User: The target is a Hyphomicrobium anti-sigma factor NepR domain-containing protein: MSEQMGGSDIAELVQQMEQSEDDPRHCYALVKQRISEYRQMGQDIPDDLARMERSLMVECLQQSQGR

The starting antibody Fv, numbered sequentially along each chain, is: VH: QVQLVQSGAEVKKPGASVKVSCKASGYTFTLTQMHWVRQAPGQGLEWMGRIVVVVGETKYAPRLQDRVTMTRDTSTSTVYMELSSLRSEDTAVYYCARLKSGRNLAYWGQGTTVTVSS VL: DVVMTQSPLSLPVTLGQPASISCKSSQSLVDSNGNTYLHWFQQRPGQSPRRLIYKVSNRDSGVPDRFSGSGSGTDFTLKISRVEAEDVGVYYCMQKLQEPLTFGQGTRLEIK

This is the structural model for those sequences.
């Protein structure tokens, strides 16, 4: 149940990012906010969400260094 | 640069199935979703469905829901669309597309022609 | 389902003259944050579609500034200020507010 709920929650987050500008800093903030919500509820961070955060953090570092 | 490269043309008989692949490059594949859109000869565009890559969640157009399956392989950055119980009306060019609503975020594959004839 | 209706379906235009394409949706395309999810695509003969305009009026990079989009709510317009030979093709509006995503029927632009 929690994996299915976490998967549905992640799918909604991806759809939210799909509607925003392609700015990894904004998308990173959205993912960080969702992680914060899990922590406030005392819930484990889904693995896929943690991977998304790491991927976006890397993109943010590359963006700040490349341009 | 973003590229979506699809598998080659297919000729099928009614009742068969077809599976089209779409290989993505030039962006973070797992952070997005992929859409499939088809176009019958001389006709407009019809959305078939989409897959949220990171988790594999799908949503299909109601008219096709019983016959379409979308999957992905994150290790090869590839999505697949399979359409079963083919009919002559399924003759079309099939596109994969990334359709984000922000600047420079919409890309289409080259298209895959599927011809269904007896 | 959100129905998207384009007019005209066939649009012959003299080179150098303006062109205008209408797109109407069966319901508002505005979300709770005020964003409007109406996009325009061009399909040149024998090619995949290409997005020209996203969210009503924003041009993608590489799209010439003779293309502009406008509208609100349910009524939208794509304009080409001076049609060039390379503009021949079919133009589609699409809504991405809700699934299923739906397209207009297409407007075929031709040089007369």
């Amino acid at each position: 149940m929690s994996e299915q709920m976490g998967g549905s929650d992640i799918a909604e987050l991806v759809q939210q990012m799909e509607q925003s500008e392609d700015d990894p800093r904004h998308c990173y903030a959205l993912v960080k906010q969702r992680i914060s919500e899990y922590r406030q509820m005392g819930q484990d961070i889904p693995d896929d969400l943690a991977r998304m955060e790491r991927s976006l953090m890397v993109e943010c570092l590359q963006q700040s260094q490349g341009r | 640069q973003v590229q979506l490269v699809q598998s080659g043309a297919e000729v099928k008989k009614p009742g068969a199935s077809v599976k089209v692949s779409c290989k993505a490059s030039g962006y973070t594949f797992t952070l997005t979703q992929m859409h499939w859109v088809r176009q019958a000869p001389g006709q407009g565009l019809e959305w078939m469905g989409r897959i949220v890559v990171v988790v594999g969640e799908t949503k299909y157009a109601p008219r096709l829901q019983d016959r379409v399956t979308m999957t992905r392989d994150t290790s090869t950055s590839t999505v697949y669309m399979e359409l079963s119980s083919l009919r002559s009306e399924d003759t079309a060019v099939y596109y994969c597309a990334r359709l984000k609503s922000g600047r420079n975020l919409a890309y289409w594959g080259q298209g895959t022609t599927v011809t269904v004839s007896s | 389902d959100v129905v998207m209706t384009q007019s005209p379906l066939s649009l012959p235009v003299t080179l150098g003259q303006p062109a205008s394409i209408s797109c109407k949706s069966s319901q508002s395309l505005v979300d709770s944050n005020g964003n409007t999810y109406l996009h325009w695509f061009q399909q040149r003969p024998g090619q995949s579609p290409r997005r020209l305009i996203y969210k009503v009026s924003n041009r993608d990079s590489g799209v010439p500034d003779r293309f502009s989009g406008s509208g609100s709510g349910t009524d939208f317009t794509l304009k080409i200020s001076r049609v060039e030979a390379e503009d021949v093709g079919v133009y589609y509006c699409m809504q991405k507010l809700q699934e299923p995503l739906t397209f207009g029927q297409g407007t075929r632009l031709e040089i007369k």

Model: Every structure and binding effect described here is a computational prediction, not a measurement.

User: The first step is heavy-chain Leu99 to Tyr in CDR-H3, where leucine grazes target Glu18. Does the binder become less sticky?

Model: Yes, it is predicted to be less sticky, so the start remains the incumbent. No reliable bound arrangement emerges, perhaps because the ring is too bulky for the loop's base.

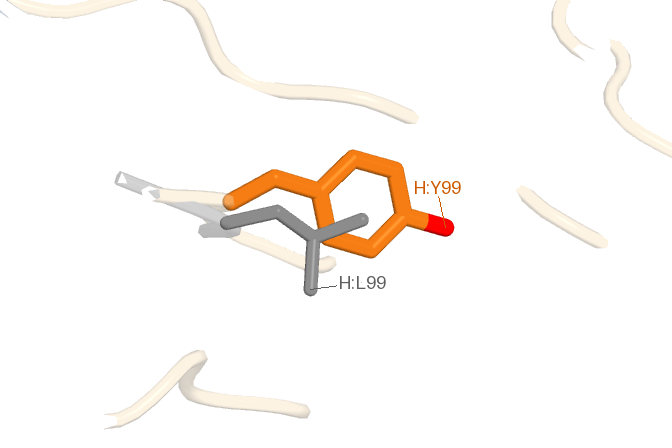
Heavy-chain Leu99 to Tyr, old side chain gray and new orange, with no target residue (otherwise blue) near enough to draw. Here and below, any dashes link polar atoms that lie close in one sampled model; the text counts only contacts that most of the models share.

User: Light-chain Tyr54 to Phe alters a framework residue that brushes target Glu21. What is the expected outcome?

Model: Likely comparable to the incumbent, which stays. Phenylalanine brushes Glu21 too, suggesting the hydroxyl adds little.

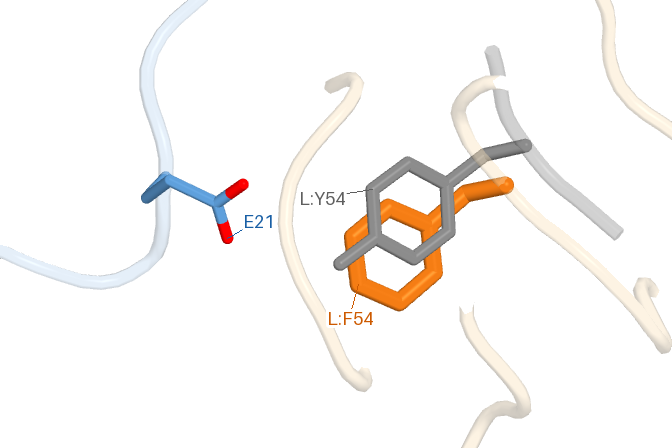
Light-chain Tyr54 to Phe, with target Glu21.

User: Heavy-chain Gly102, in CDR-H3, skims target Ser20. How does Gly102 to Leu affect the favourability of binding?

Model: It is predicted to go down, and glycine stays. The complex has no dependable structure; the loop may need glycine's small size or backbone freedom.

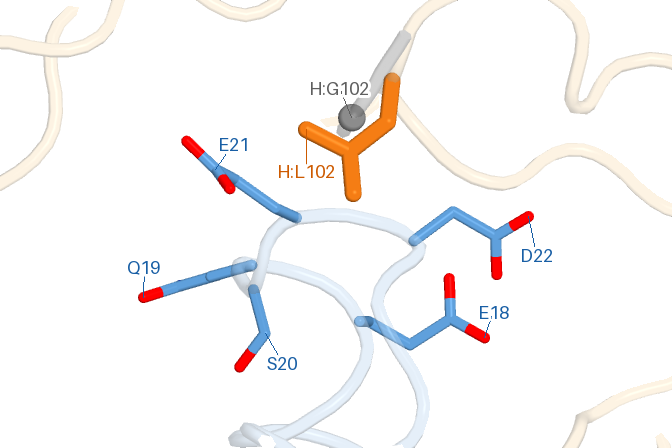
Heavy-chain Gly102 to Leu, with target Glu18 through Asp22.

User: Heavy-chain Leu105, also in CDR-H3, rests against target Asp22. Tell me what Leu105 to Ser does to affinity.

Model: It raises predicted affinity, and this variant becomes the incumbent. Serine makes no lasting target contact. Light-chain Glu99 gains a hydrogen bond to target Gln15, while heavy-chain Gln33 loses a backbone hydrogen bond with target Glu18. Removing a greasy group from beside a carboxylate, which prefers water or polar partners, may explain the gain.

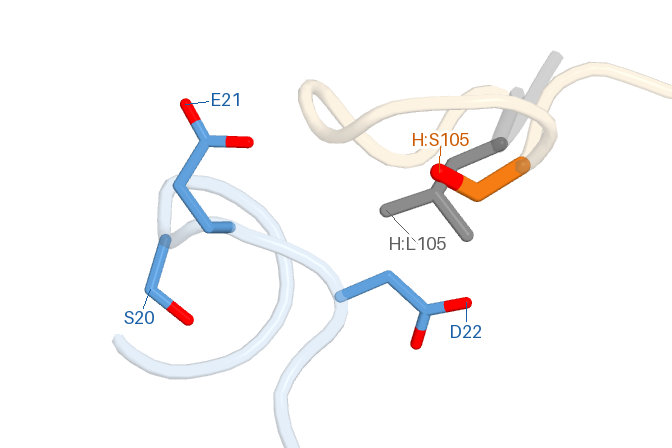
Heavy-chain Leu105 to Ser, with target Ser20, Glu21 and Asp22.

User: Heavy-chain Arg50, in CDR-H2, just reaches target Gln15. Is Arg50 to Ser likely to make the binder stickier?

Model: No, likely unchanged, so arginine stays. Serine holds no contact, and the bond from light-chain Glu99 to target Gln15 disappears. Neither interaction seems important.

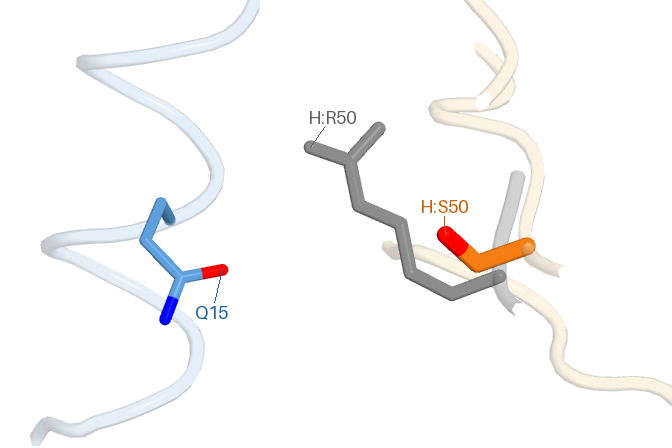
Heavy-chain Arg50 to Ser, with target Gln15.

User: Heavy-chain Thr28, in CDR-H1, hydrogen-bonds to target Glu59. Does the Thr28 to Tyr variant bind more tightly than the incumbent?

Model: No, less tightly in the prediction, and it is dropped. Tyrosine finds no stable partner, and light-chain Glu99 lets go of target Gln15. Target Glu18 gains a backbone hydrogen bond with heavy-chain Gln33 and a salt bridge with light-chain Lys96, apparently too little to replace threonine's short link to Glu59.

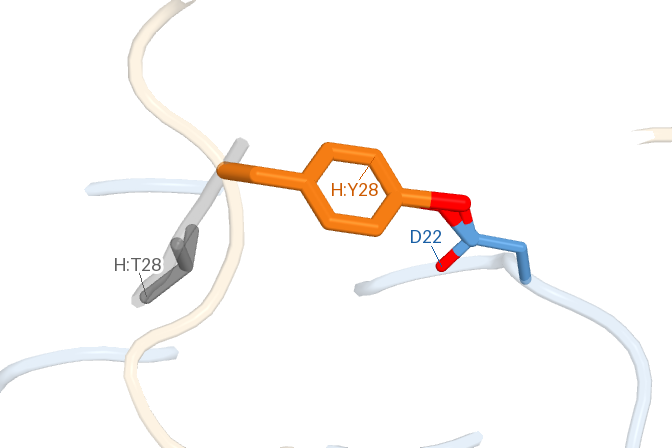
Heavy-chain Thr28 to Tyr, with the old binder overlaid on the new pose and target Asp22 drawn.

User: Light-chain Tyr37, in CDR-L1, lies against target Gln19. With Tyr37 to Phe, does the binder become less sticky?

Model: No, it is modelled as equally sticky, and the incumbent stands. The ring still meets Gln19, so the hydroxyl looks dispensable.

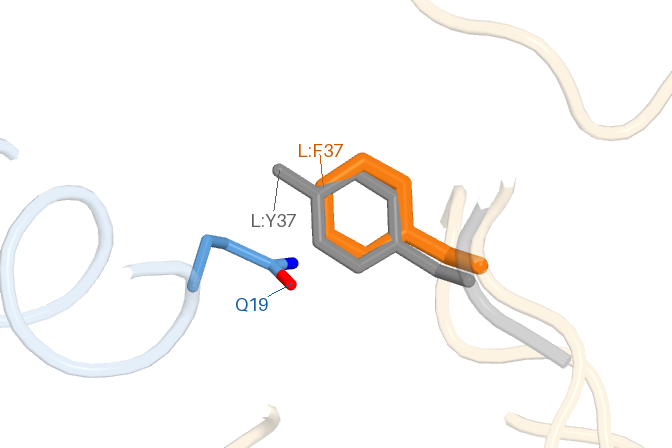
Light-chain Tyr37 to Phe, with target Gln19.

User: In the incumbent, heavy-chain Gln33 of CDR-H1 hydrogen-bonds to target Gln15 and leans on Glu18. What is expected from Gln33 to Lys?

Model: Binding is likely impaired, so glutamine stays. Lysine keeps both contacts, adding packing against Gln15 and a backbone hydrogen bond with Glu18, which also gains a salt bridge to light-chain Lys96. However, target Gln19 loses its hydrogen bond and packing with heavy-chain Ser101 and its backbone hydrogen bond with light-chain Lys96. Those losses may outweigh the gains.

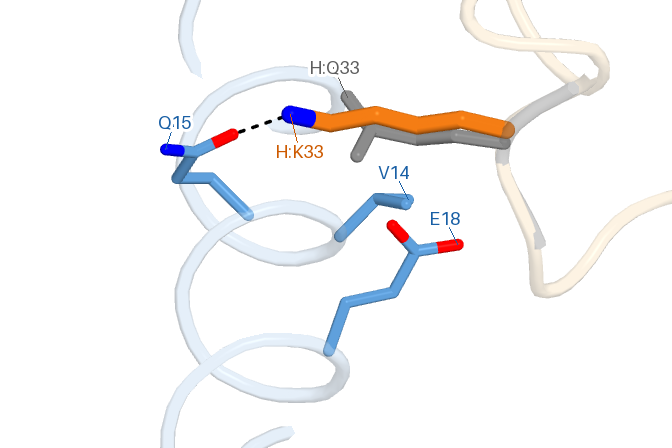
Heavy-chain Gln33 to Lys, with target Val14, Gln15 and Glu18.

User: Light-chain Glu99, in CDR-L3, hydrogen-bonds to target Gln15. How does Glu99 to Asp affect the favourability of binding?

Model: It is computed to be essentially unaffected, and the incumbent remains. The shorter aspartate loses the bond, again suggesting that link is worth little.

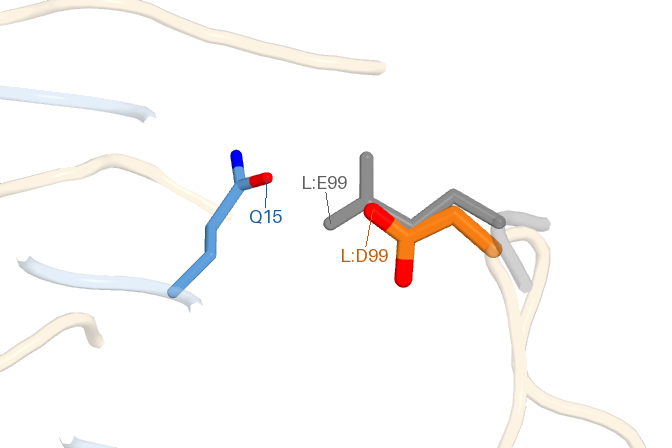
Light-chain Glu99 to Asp, with target Gln15.

User: Heavy-chain Val54, in CDR-H2, nestles against target Asp48 and Met52. What does Val54 to Arg do to affinity?

Model: It lowers predicted affinity, so valine stays. Arginine keeps both contacts, reaches target Ile10 and forms a salt bridge with Asp48, while target Glu18 gains bonds with heavy-chain Gln33 and light-chain Lys96. But the new positive charge sits near target Arg51, and repulsion or crowding may cost more than the bonds return.

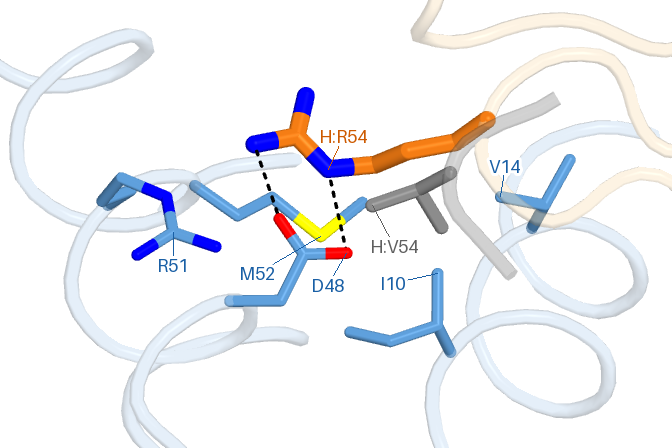
Heavy-chain Val54 to Arg, with target Ile10, Val14, Asp48, Arg51 and Met52.

User: Light-chain Tyr37 to Ala removes the ring lying against target Gln19. Is this step likely to make the binder stickier?

Model: No, likely unchanged, and tyrosine stays. Gln19 loses both the ring contact and its hydrogen bond with heavy-chain Ser101, while heavy-chain Gln33 gains hydrogen bonding to target Glu18. Either that compensates or the ring contributes little.

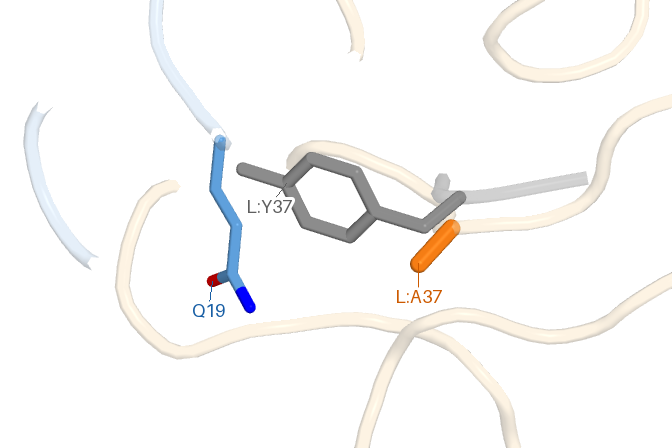
Light-chain Tyr37 to Ala, with target Gln19.

User: Heavy-chain Thr32, in CDR-H1, only grazes target Val14 and Glu18. Does the Thr32 to Tyr variant bind more tightly?

Model: Yes, more tightly by prediction, and it becomes the incumbent. Tyrosine presses against target Asp22 and hydrogen-bonds to it. Elsewhere in the heavy chain, Arg98 gains a salt bridge with Asp22, His35 a hydrogen bond to target Glu18, and Lys100 one to the backbone of target Met17. The longer side chain seems to bring a donor to the carboxylate and help seat its neighbours.

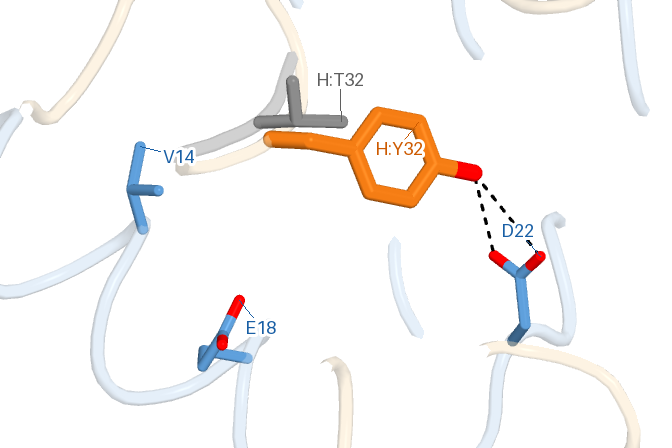
Heavy-chain Thr32 to Tyr, with target Val14, Glu18 and Asp22.

User: Heavy-chain Val55, in CDR-H2, fits against target Gly7, Ile10 and Ala11. With Val55 to Tyr, does the binder become less sticky?

Model: Yes, far less sticky in the prediction, so valine stays. No trustworthy bound structure emerges. Small residues such as glycine and alanine let the target helix approach closely, probably leaving no room for a ring.

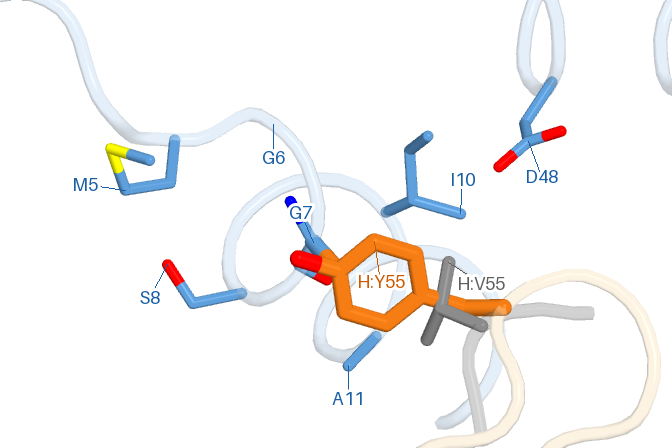
Heavy-chain Val55 to Tyr, with target residues including Gly7, Ile10, Ala11 and Asp48.

User: Heavy-chain Glu57, in the same loop, contacts target Ala11. What is the expected outcome of Glu57 to Leu?

Model: Likely comparable, leaving the incumbent in place. Leucine touches target Gly7 as well as Ala11, but this position seems indifferent to the swap from charged to nonpolar.

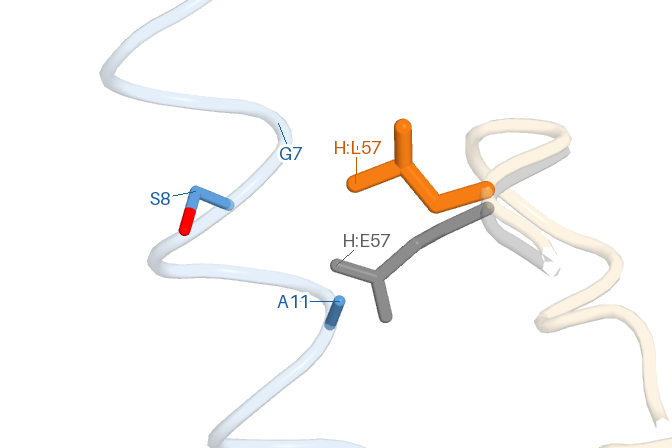
Heavy-chain Glu57 to Leu, with target Gly7, Ser8 and Ala11.

User: Heavy-chain Thr30, in CDR-H1, has no persistent target contact. How does Thr30 to Ile affect the favourability of binding?

Model: It is predicted to go up, and the edit joins the incumbent. Isoleucine settles against target Arg51, though heavy-chain Val55 loses touch with target Gly7. Arginine's hydrocarbon stem plausibly offers a surface for the larger nonpolar side chain.

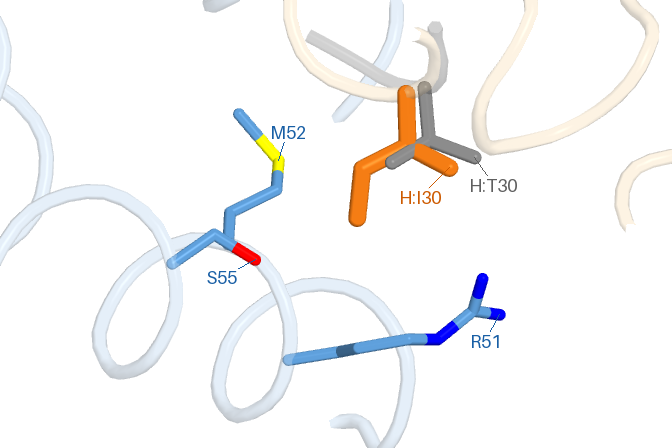
Heavy-chain Thr30 to Ile, with target Arg51, Met52 and Ser55.

User: Heavy-chain Gln33 now just rests on target Glu18. What does Gln33 to Ala do to affinity?

Model: It lowers modelled affinity, so glutamine stays. Alanine scarcely reaches target Val14 and Glu18. Heavy-chain Ser105 gains a hydrogen bond to target Asp22, but heavy-chain Tyr32 loses its hold there, and heavy-chain Leu31 leaves target Met17. Since lysine also fares worse, glutamine may have the size and polarity to keep surrounding contacts aligned.

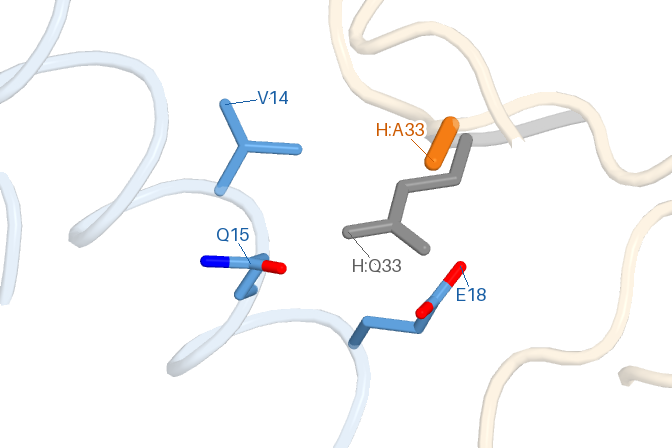
Heavy-chain Gln33 to Ala, with target Val14, Gln15 and Glu18.

User: Which design ranks best overall?

Model: The one combining heavy-chain Leu105 to Ser, Thr32 to Tyr and Thr30 to Ile. It is predicted to bind far better than the start, with a confidently modelled interface.

Its sequence is: VH: QVQLVQSGAEVKKPGASVKVSCKASGYTFILYQMHWVRQAPGQGLEWMGRIVVVVGETKYAPRLQDRVTMTRDTSTSTVYMELSSLRSEDTAVYYCARLKSGRNSAYWGQGTTVTVSS VL: DVVMTQSPLSLPVTLGQPASISCKSSQSLVDSNGNTYLHWFQQRPGQSPRRLIYKVSNRDSGVPDRFSGSGSGTDFTLKISRVEAEDVGVYYCMQKLQEPLTFGQGTRLEIK

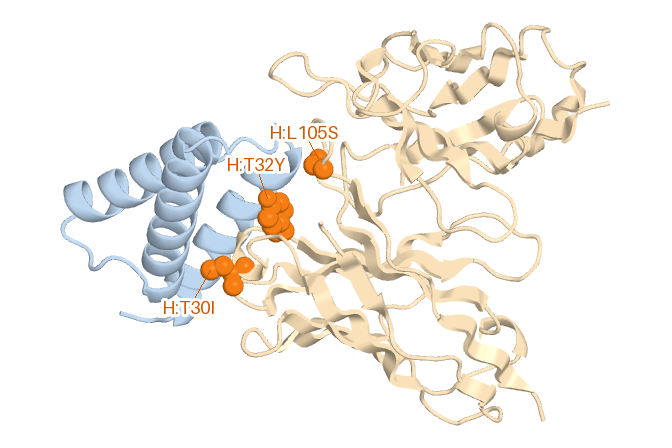
The whole final complex, target pale blue and binder pale orange, with side chains that differ from the start as orange spheres.

User: What does this target want from a binder?

Model: The predictions favour hydrogen-bond donors and positive charges around target Glu18 and Asp22. Heavy-chain Tyr32, Arg98 and Lys100 engage Asp22, as does the small, polar Ser105 in the final model. Heavy-chain Gln33, His35 and Ser101 and light-chain Lys96 meet Glu18, with the last two also holding target Gln19.

Along the target helices, they favour aliphatic heavy-chain residues: Ile30 against Arg51, and compact Val54 and Val55 around Ile10, Ala11, Asp48 and Met52. Heavy-chain Leu31 and Val52 also pack on these helices, though no edit tests them. Heavy-chain Thr28 supplies a short polar side chain for target Glu59.

Light-chain positions 37, 54 and 99 and heavy-chain positions 50 and 57 tolerate the edits tried. In the heavy chain, the predictions disfavour tyrosine at 28, 99 and especially 55, leucine at 102 or 105, lysine or alanine at 33, and arginine at 54, where even a new salt bridge brings no net benefit.